Reshaping a nanobody against a host attachment protein

The surface this nanobody covers on its target, a host attachment protein, is a stretch of helix with neighbouring strands and loops. All structures and binding outcomes here come from computation, and none from laboratory measurement.

Target: MKQIGIWLDKQETNGVVLNNGKESFFNIVSELDFYNPKGGARSKTKWGPQDVVQDSKYLEREKHQLKKYFEEIAEQVSDADELAIFGPAETPDKFLDALKTRHSRLADKVKKTETTDSMTQNQFKALVKKSFGADDR

Starting nanobody: QVQLQESGGGLVQAGGSLRLSCAASGSISSDYFMGWYRQAPGKQRELVAVIIGGNKFYADSVKGRFTISRDNAKNTVYLQMDSLRPEDTAVYYCNADDADNDPEDYWGQGTQVTVSS

The two are predicted to dock like this:
């Protein structure tokens, strides 16, 4: 039985794989480039429609990059027998919704979605083991 | 060396509430999972709730009815149990678990919770 727990935000995904007593980790880095209008090196002092157009282009690029990022995660965990999804705010539910749309078989393997703050790799491994009852306690 | 002391168990009618407390003595890092397991007669011990930092996790069977909290200044973890059901009847154990896969974790002696119908 291959059990996979992932913690993801818009920047990266950290995964713990539990497979017949073997433990392994993976990391996926998002190509998402967050819009930051207050960023340090502003090249312009203008105000107006150009800023609105740039925001709109950023939002469309963000949607495309988020979809690509979610597809990469889905491919990485496609062989899971059970999947648990963690992350900040609504991110676990957004990823589950994406799986339901394009990866329904994998979505059926999701046993848990939980909103969580980031934690260390060792803390997350312990959480994943507890979530699947693999913490023999 | 860490010692855990549970309190707050007892007999309560279905639909009632109890609050369990677990005071820890000794050196516990704030990075330990602290929480509660329970064991009903003839069953395996099961996770009820755990807390690490600001993150709280619950078994599906208690989600929405139980609330875990932690007072780091008092080195104490609490389990507020509301809308209690007869199937919640068990010995409840406090646990402190080192996230670094230390082969030792710490357990209290347990406190009995009995929910009458």
């Amino acid at each position: 039985m291959k059990q996979i727990g992932i913690w993801l935000d818009k920047q990266e995904t950290n995964g713990v794989v539990l497979n017949n007593g073997k433990e392994s980790f993976f990391n996926i880095v998002s190509e998402l480039d967050f819009y930051n209008p207050k960023g340090g090196a502003r090249s312009k002092t203008k105000w107006g429609p150009q800023d609105v157009v740039q925001d709109s282009k950023y939002l469309e690029r963000e949607k495309h990059q988020l979809k690509k990022y979610f597809e990469e995660i889905a491919e990485q965990v496609s062989d899971a027998d059970e999947l648990a999804i963690f992350g900040p705010a609504e991110t676990p539910d957004k990823f589950l919704d994406a799986l339901k749309t394009r990866h329904s078989r994998l979505a059926d393997k999701v046993k848990k979605t939980e909103t969580t703050d980031s934690m260390t790799q060792n803390q997350f491994k312990a959480l994943v083991k507890k979530s699947f009852g693999a913490d023999d306690r | 060396q860490v010692q855990l002391q549970e309190s707050g168990g007892g007999l309560v009618q279905a639909g009632g509430s109890l609050r369990l407390s677990c005071a820890a003595s000794g050196s516990i890092s704030s990075d330990y999972f602290m929480g509660w397991y329970r064991q009903a007669p003839g069953k395996q011990r099961e996770l009820v709730a755990v807390i690490i930092g600001g993150n709280k996790f619950y078994a599906d069977s208690v989600k929405g009815r139980f609330t875990i909290s932690r007072d780091n200044a008092k080195n104490t973890v609490y389990l507020q149990m509301d809308s209690l059901r007869p199937e919640d009847t068990a010995v409840y154990y406090c646990n402190a678990d080192d996230a670094d896969n230390d082969p030792e974790d710490y357990w209290g002696q347990g406190t009995q919770v009995t929910v009458s119908s």

Numbering runs sequentially along each chain, not by an antibody scheme. Each variant changes the binder and is compared with the template, the best design so far.

1. D102→E/P103→A/E104→Y alters CDR3 residues that have no lasting contact with the target. Is predicted binding worse or better? Neither, and the template stays. The replacements form no steady contacts either, which probably explains the tie.

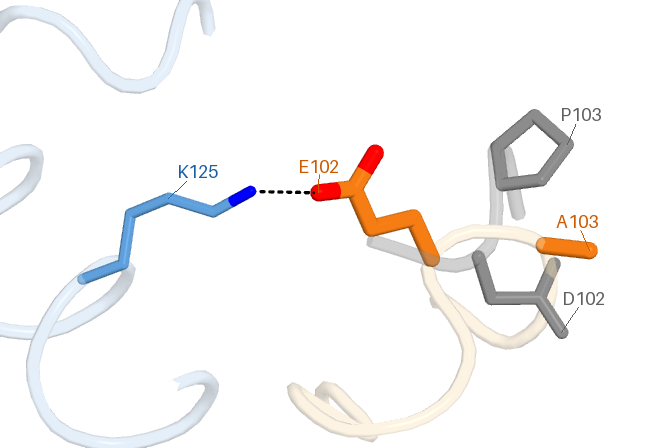
D102→E and P103→A near target K125, with old side chains gray, new ones orange and target residues blue. Throughout, dashed lines are the polar contacts of just the one model drawn; the text counts only contacts that most of the models share.

2. In F33→M/D97→F/P103→A, CDR1's F33 starts against target Q123, A126, L127 and K130, D97 forms a salt bridge with K130, and P103 is free. Does stronger predicted binding result? No, it weakens greatly. M33 loses Q123, F97 settles on A126, and A103's backbone bonds to target R137. Binder Y37 and D105 lose their links to target D135 and R137, so the added bulk at 97 may be disturbing its neighbours.

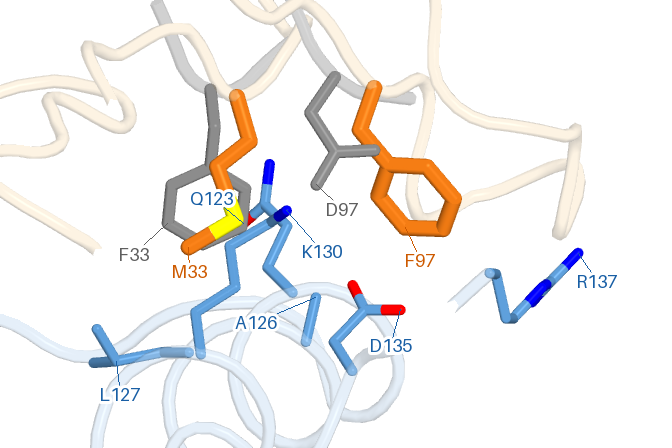
F33→M and D97→F with target Q123, A126, L127 and K130.

3. Say we introduce N55→W/A99→P/N101→S. N55, in CDR2, lies against target T116 and D117 and hydrogen-bonds to D117's backbone; A99 grazes N122 and Q123; N101 is free. Gain, loss or no real change? A large predicted loss, with no reliable placement on the target. Tryptophan may be too bulky for the target's loop, though no change is isolated.

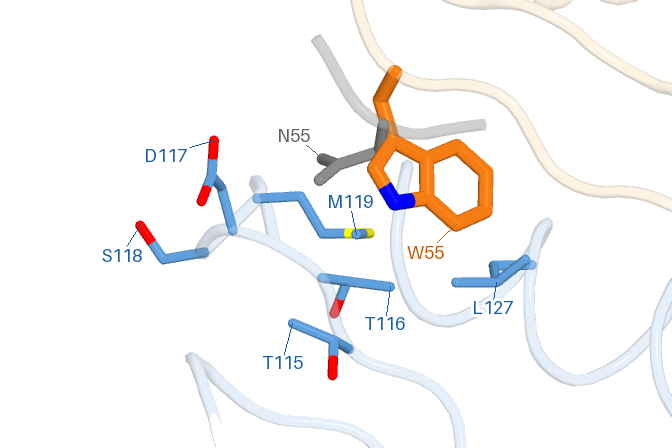
N55→W beside the target loop from T115 to M119.

4. D31→Y/F33→G/P103→V replaces a residue brushing target Q123, the ring lying on the target's helix, and an unengaged proline. Is binding predicted to be worse or better? Far worse, and the binder's position becomes uncertain. Glycine leaves no side chain to cover the helix, a plausible cause.

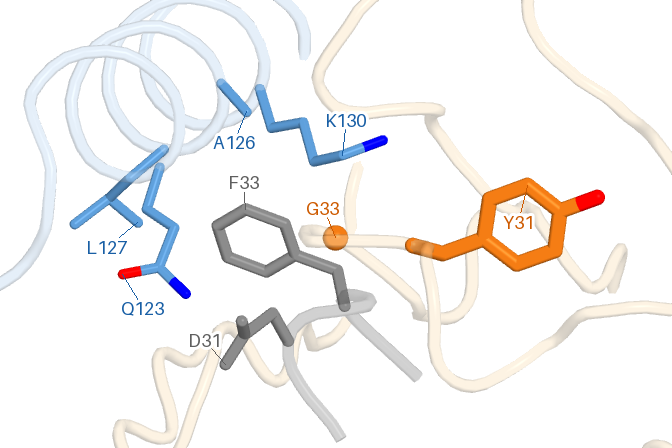
F33→G and D31→Y with target Q123, A126, L127 and K130.

5. D97→G/D98→N/D102→E removes D97's salt bridge to target K130 and alters two residues without steady contacts. Does this strengthen predicted binding? Yes, and it becomes the template. None of the new residues holds a contact, but binder N95 now hydrogen-bonds to K130, I52 reaches L127 and A99 meets N122, while F33 loses Q123, A126 and L127. CDR3 may be resettling favorably, though no single change can claim the credit.

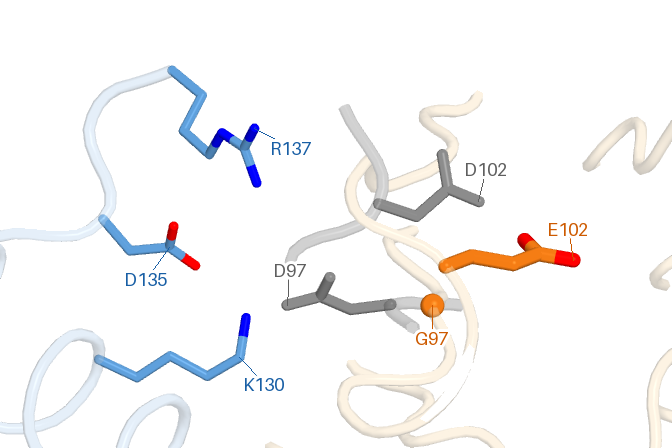
D97→G and D102→E with target K130, D135 and R137.

6. Suppose we make N95→I/D100→N/P103→L. In the template, N95 hydrogen-bonds to target K130, D100 to T120, and P103's backbone to R137. Gain, loss or no real change? A heavy predicted loss, without a dependable binding arrangement. Isoleucine's side chain cannot hydrogen-bond to the lysine, which may contribute.

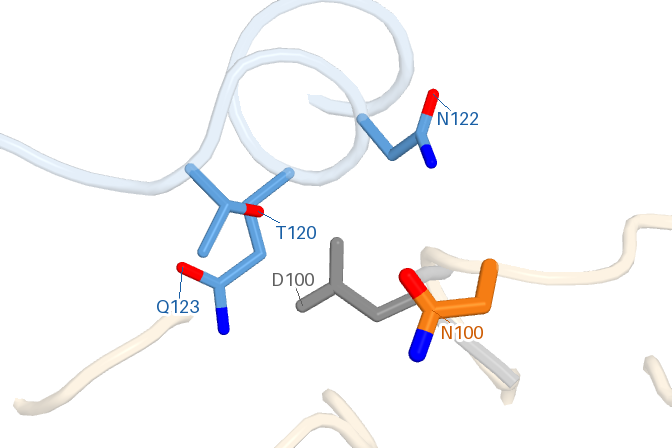
D100→N, laid onto the template's pose, with target T120, N122 and Q123.

7. F57→L replaces a CDR2 ring resting against target F86, E114, T116 and L127. Is modelled binding worse or better? Better, and the change is carried forward. L57 keeps L127 and otherwise shifts to K112 and S131, while binder I52 gains K130. The smaller, still hydrophobic side chain probably lets CDR2 sit more snugly on the helix.

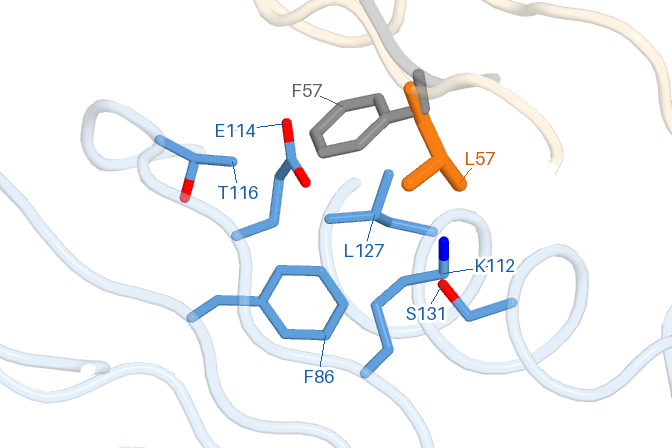
F57→L among target F86, K112, E114, T116, L127 and S131.

8. L57→Q/N95→Y/D105→Y alters the leucine against target K112, L127 and S131, the hydrogen bond to K130, and a salt bridge to R137. Is stronger binding predicted? No, far weaker, and no trustworthy placement emerges. A polar group beside L127, a bulky ring near K130 and the lost charge could each be responsible.

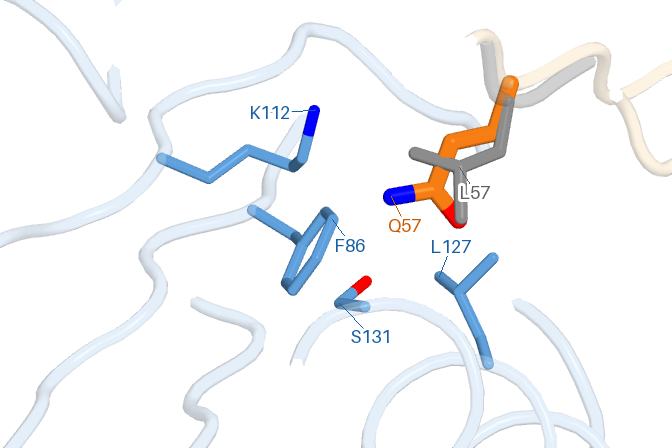
L57→Q, laid onto the template's pose, with target F86, K112, L127 and S131.

9. Say we try G97→Q, where the glycine has no steady contact. Gain, loss or no real change? No real predicted change, so glycine stays. Q97 hydrogen-bonds to target K130 and binder F33 regains Q123, A126 and L127, but binder I52 loses A126, L127 and K130. The gains and losses seem to cancel.

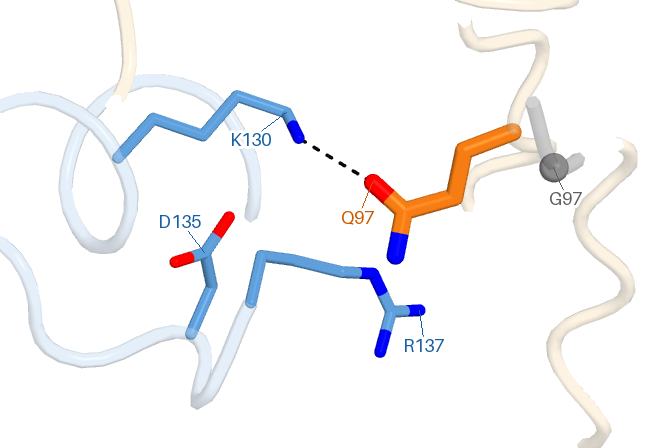
G97→Q with target K130, D135 and R137.

10. D31→S/N95→G/D105→N replaces residues that respectively skim target Q123, hydrogen-bond to K130 and pair with R137. Is predicted binding worse or better? Much worse. None of the replacements keeps a steady contact, binder Y37 loses its bond to target D135, and binder E102 approaches the similarly charged target E23. Shedding these polar links together likely loosens the interface.

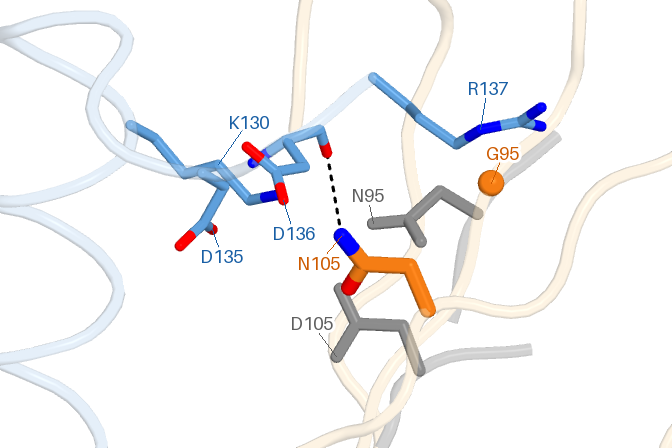
D105→N and N95→G with target K130, D135, D136 and R137.

11. In D31→N/A99→P/P103→E, D31 starts with a glancing touch on target Q123, A99 rests on N122 and Q123, and P103 is free. Does predicted binding strengthen? Yes, giving a new template. N31 hydrogen-bonds to Q123, P99 keeps alanine's contacts, and E103 stays free. Binder F33 regains A126, and binder E102 forms a salt bridge with target K125 despite nearby E23. The new polar links and a stiffer CDR3 may all help. Proline's presence here suggests it was not the main problem in variant 3.

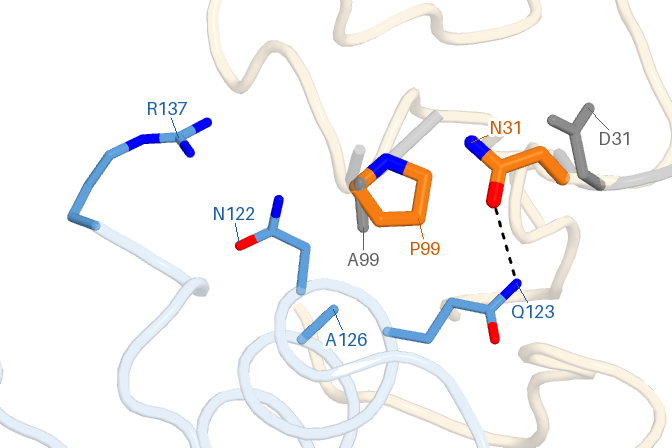
A99→P and D31→N with target N122, Q123 and A126.

12. Suppose we introduce F33→N/P99→N/D100→S, where F33 covers target A126 and K130, P99 meets N122 and Q123, and D100 hydrogen-bonds to N122. Gain, loss or no real change? A large predicted loss, leaving the binder's placement unresolved. Trading two nonpolar rings for polar amides probably weakens the fit along the helix.

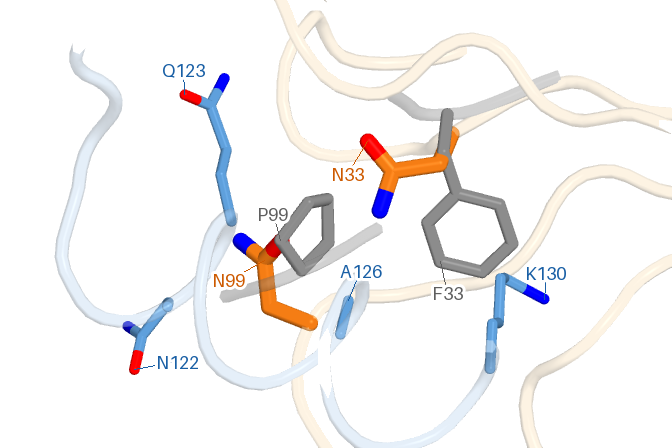
P99→N and F33→N, laid onto the template's pose, with target N122, Q123, A126 and K130.

13. N31→D/N55→S/E102→D alters the hydrogen bond to target Q123, the contacts with T116 and D117, and salt bridges to K125 and K129. Is computed binding worse or better? Worse. D31 only brushes Q123, S55 keeps T116 and the backbone bond but lies against less of the loop, and D102 loses both lysines. Aspartate may be too short to reach them.

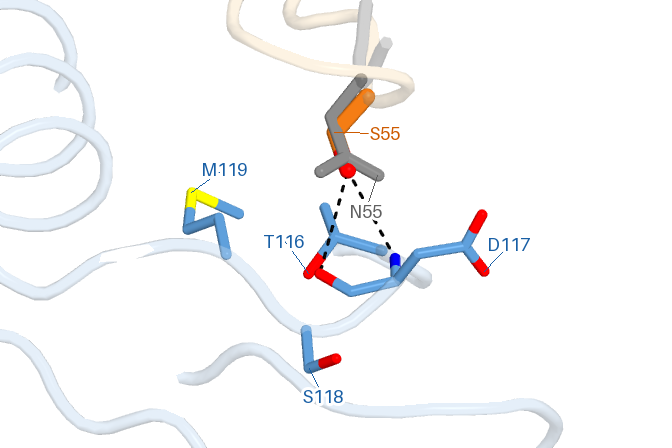
N55→S beside target T116, D117, S118 and M119.

14. I52→K/N55→L/P99→F replaces the isoleucine spanning target Q123, A126, L127 and K130, the asparagine bonded to D117, and the proline on N122 and Q123. Is binding expected to strengthen? No, it falls sharply, with no credible docking position. Lysine brings positive charge onto a hydrophobic patch beside K130, one likely cost among several.

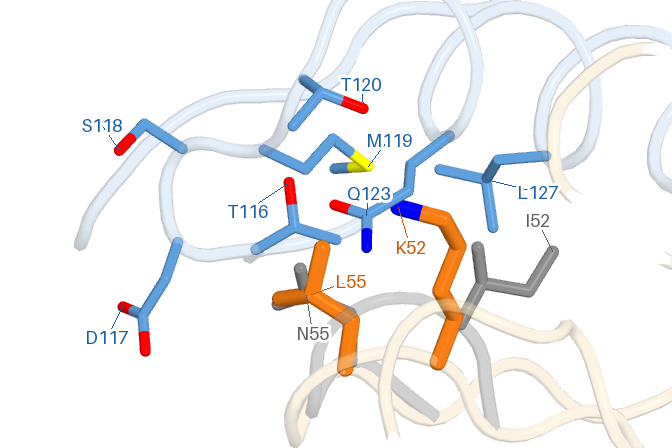
I52→K and N55→L, laid onto the template's pose, with target T116, D117, Q123 and L127.

15. Say we make F33→Y, adding a hydroxyl to the ring against target A126 and K130. Gain, loss or no real change? No real predicted change, and phenylalanine stays. Y33 keeps the same partners, and binder N95 recovers a hydrogen bond to K130. The shared ring appears to be what matters.

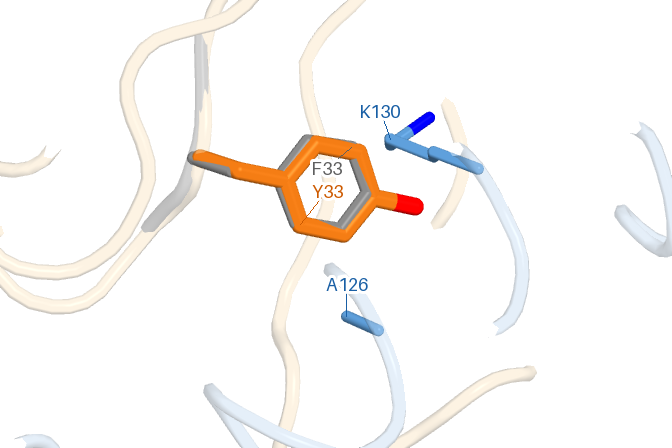
F33→Y against target A126 and K130.

16. L57→V shortens the side chain touching target K112, L127, K130 and S131. Is predicted binding worse or better? Neither, so leucine stays. V57 meets E114 and L127, while binder N95 bonds to K130 and binder Y58's backbone to K112. Either aliphatic residue seems to cover L127 adequately.

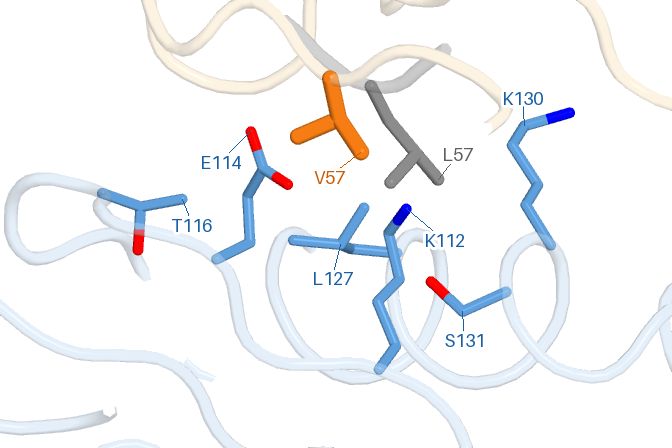
L57→V among target K112, E114, L127, K130 and S131.

The best design is variant 11, which carries D31→N/F57→L/D97→G/D98→N/A99→P/D102→E/P103→E. It is predicted to bind far better than the start, with a confidently modelled interface.

Final nanobody: QVQLQESGGGLVQAGGSLRLSCAASGSISSNYFMGWYRQAPGKQRELVAVIIGGNKLYADSVKGRFTISRDNAKNTVYLQMDSLRPEDTAVYYCNAGNPDNEEEDYWGQGTQVTVSS

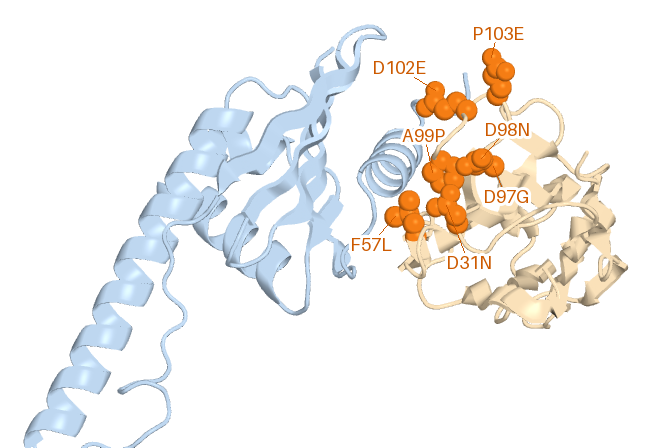
The final complex, with the target pale blue, the binder pale orange and side chains that differ from the start as orange spheres.

What does this target want from a binder? The predictions favor nonpolar cover over its helix at A126, L127 and the stem of K130: an aromatic ring at binder position 33, isoleucine at 52, and leucine or valine at 57, where leucine outperforms phenylalanine. Framework L47 and V50 also rest on K130, and Y37 hydrogen-bonds to it and to target D135.

Around that centre, they favor well-placed polar groups: binder N31 for target Q123, N55 for the D117 backbone, D100 for N122, and E102 for K125 and K129, with P99 against the start of the helix. Binder D60 and K63 pair with target K112 and E114. A salt bridge from binder position 97 is dispensable.

The predictions disfavor losing the ring at 33, placing charge at 52, putting bulk at 55, and replacing N95 or D105. These warnings all come from combined changes, so each position's share of the blame remains uncertain.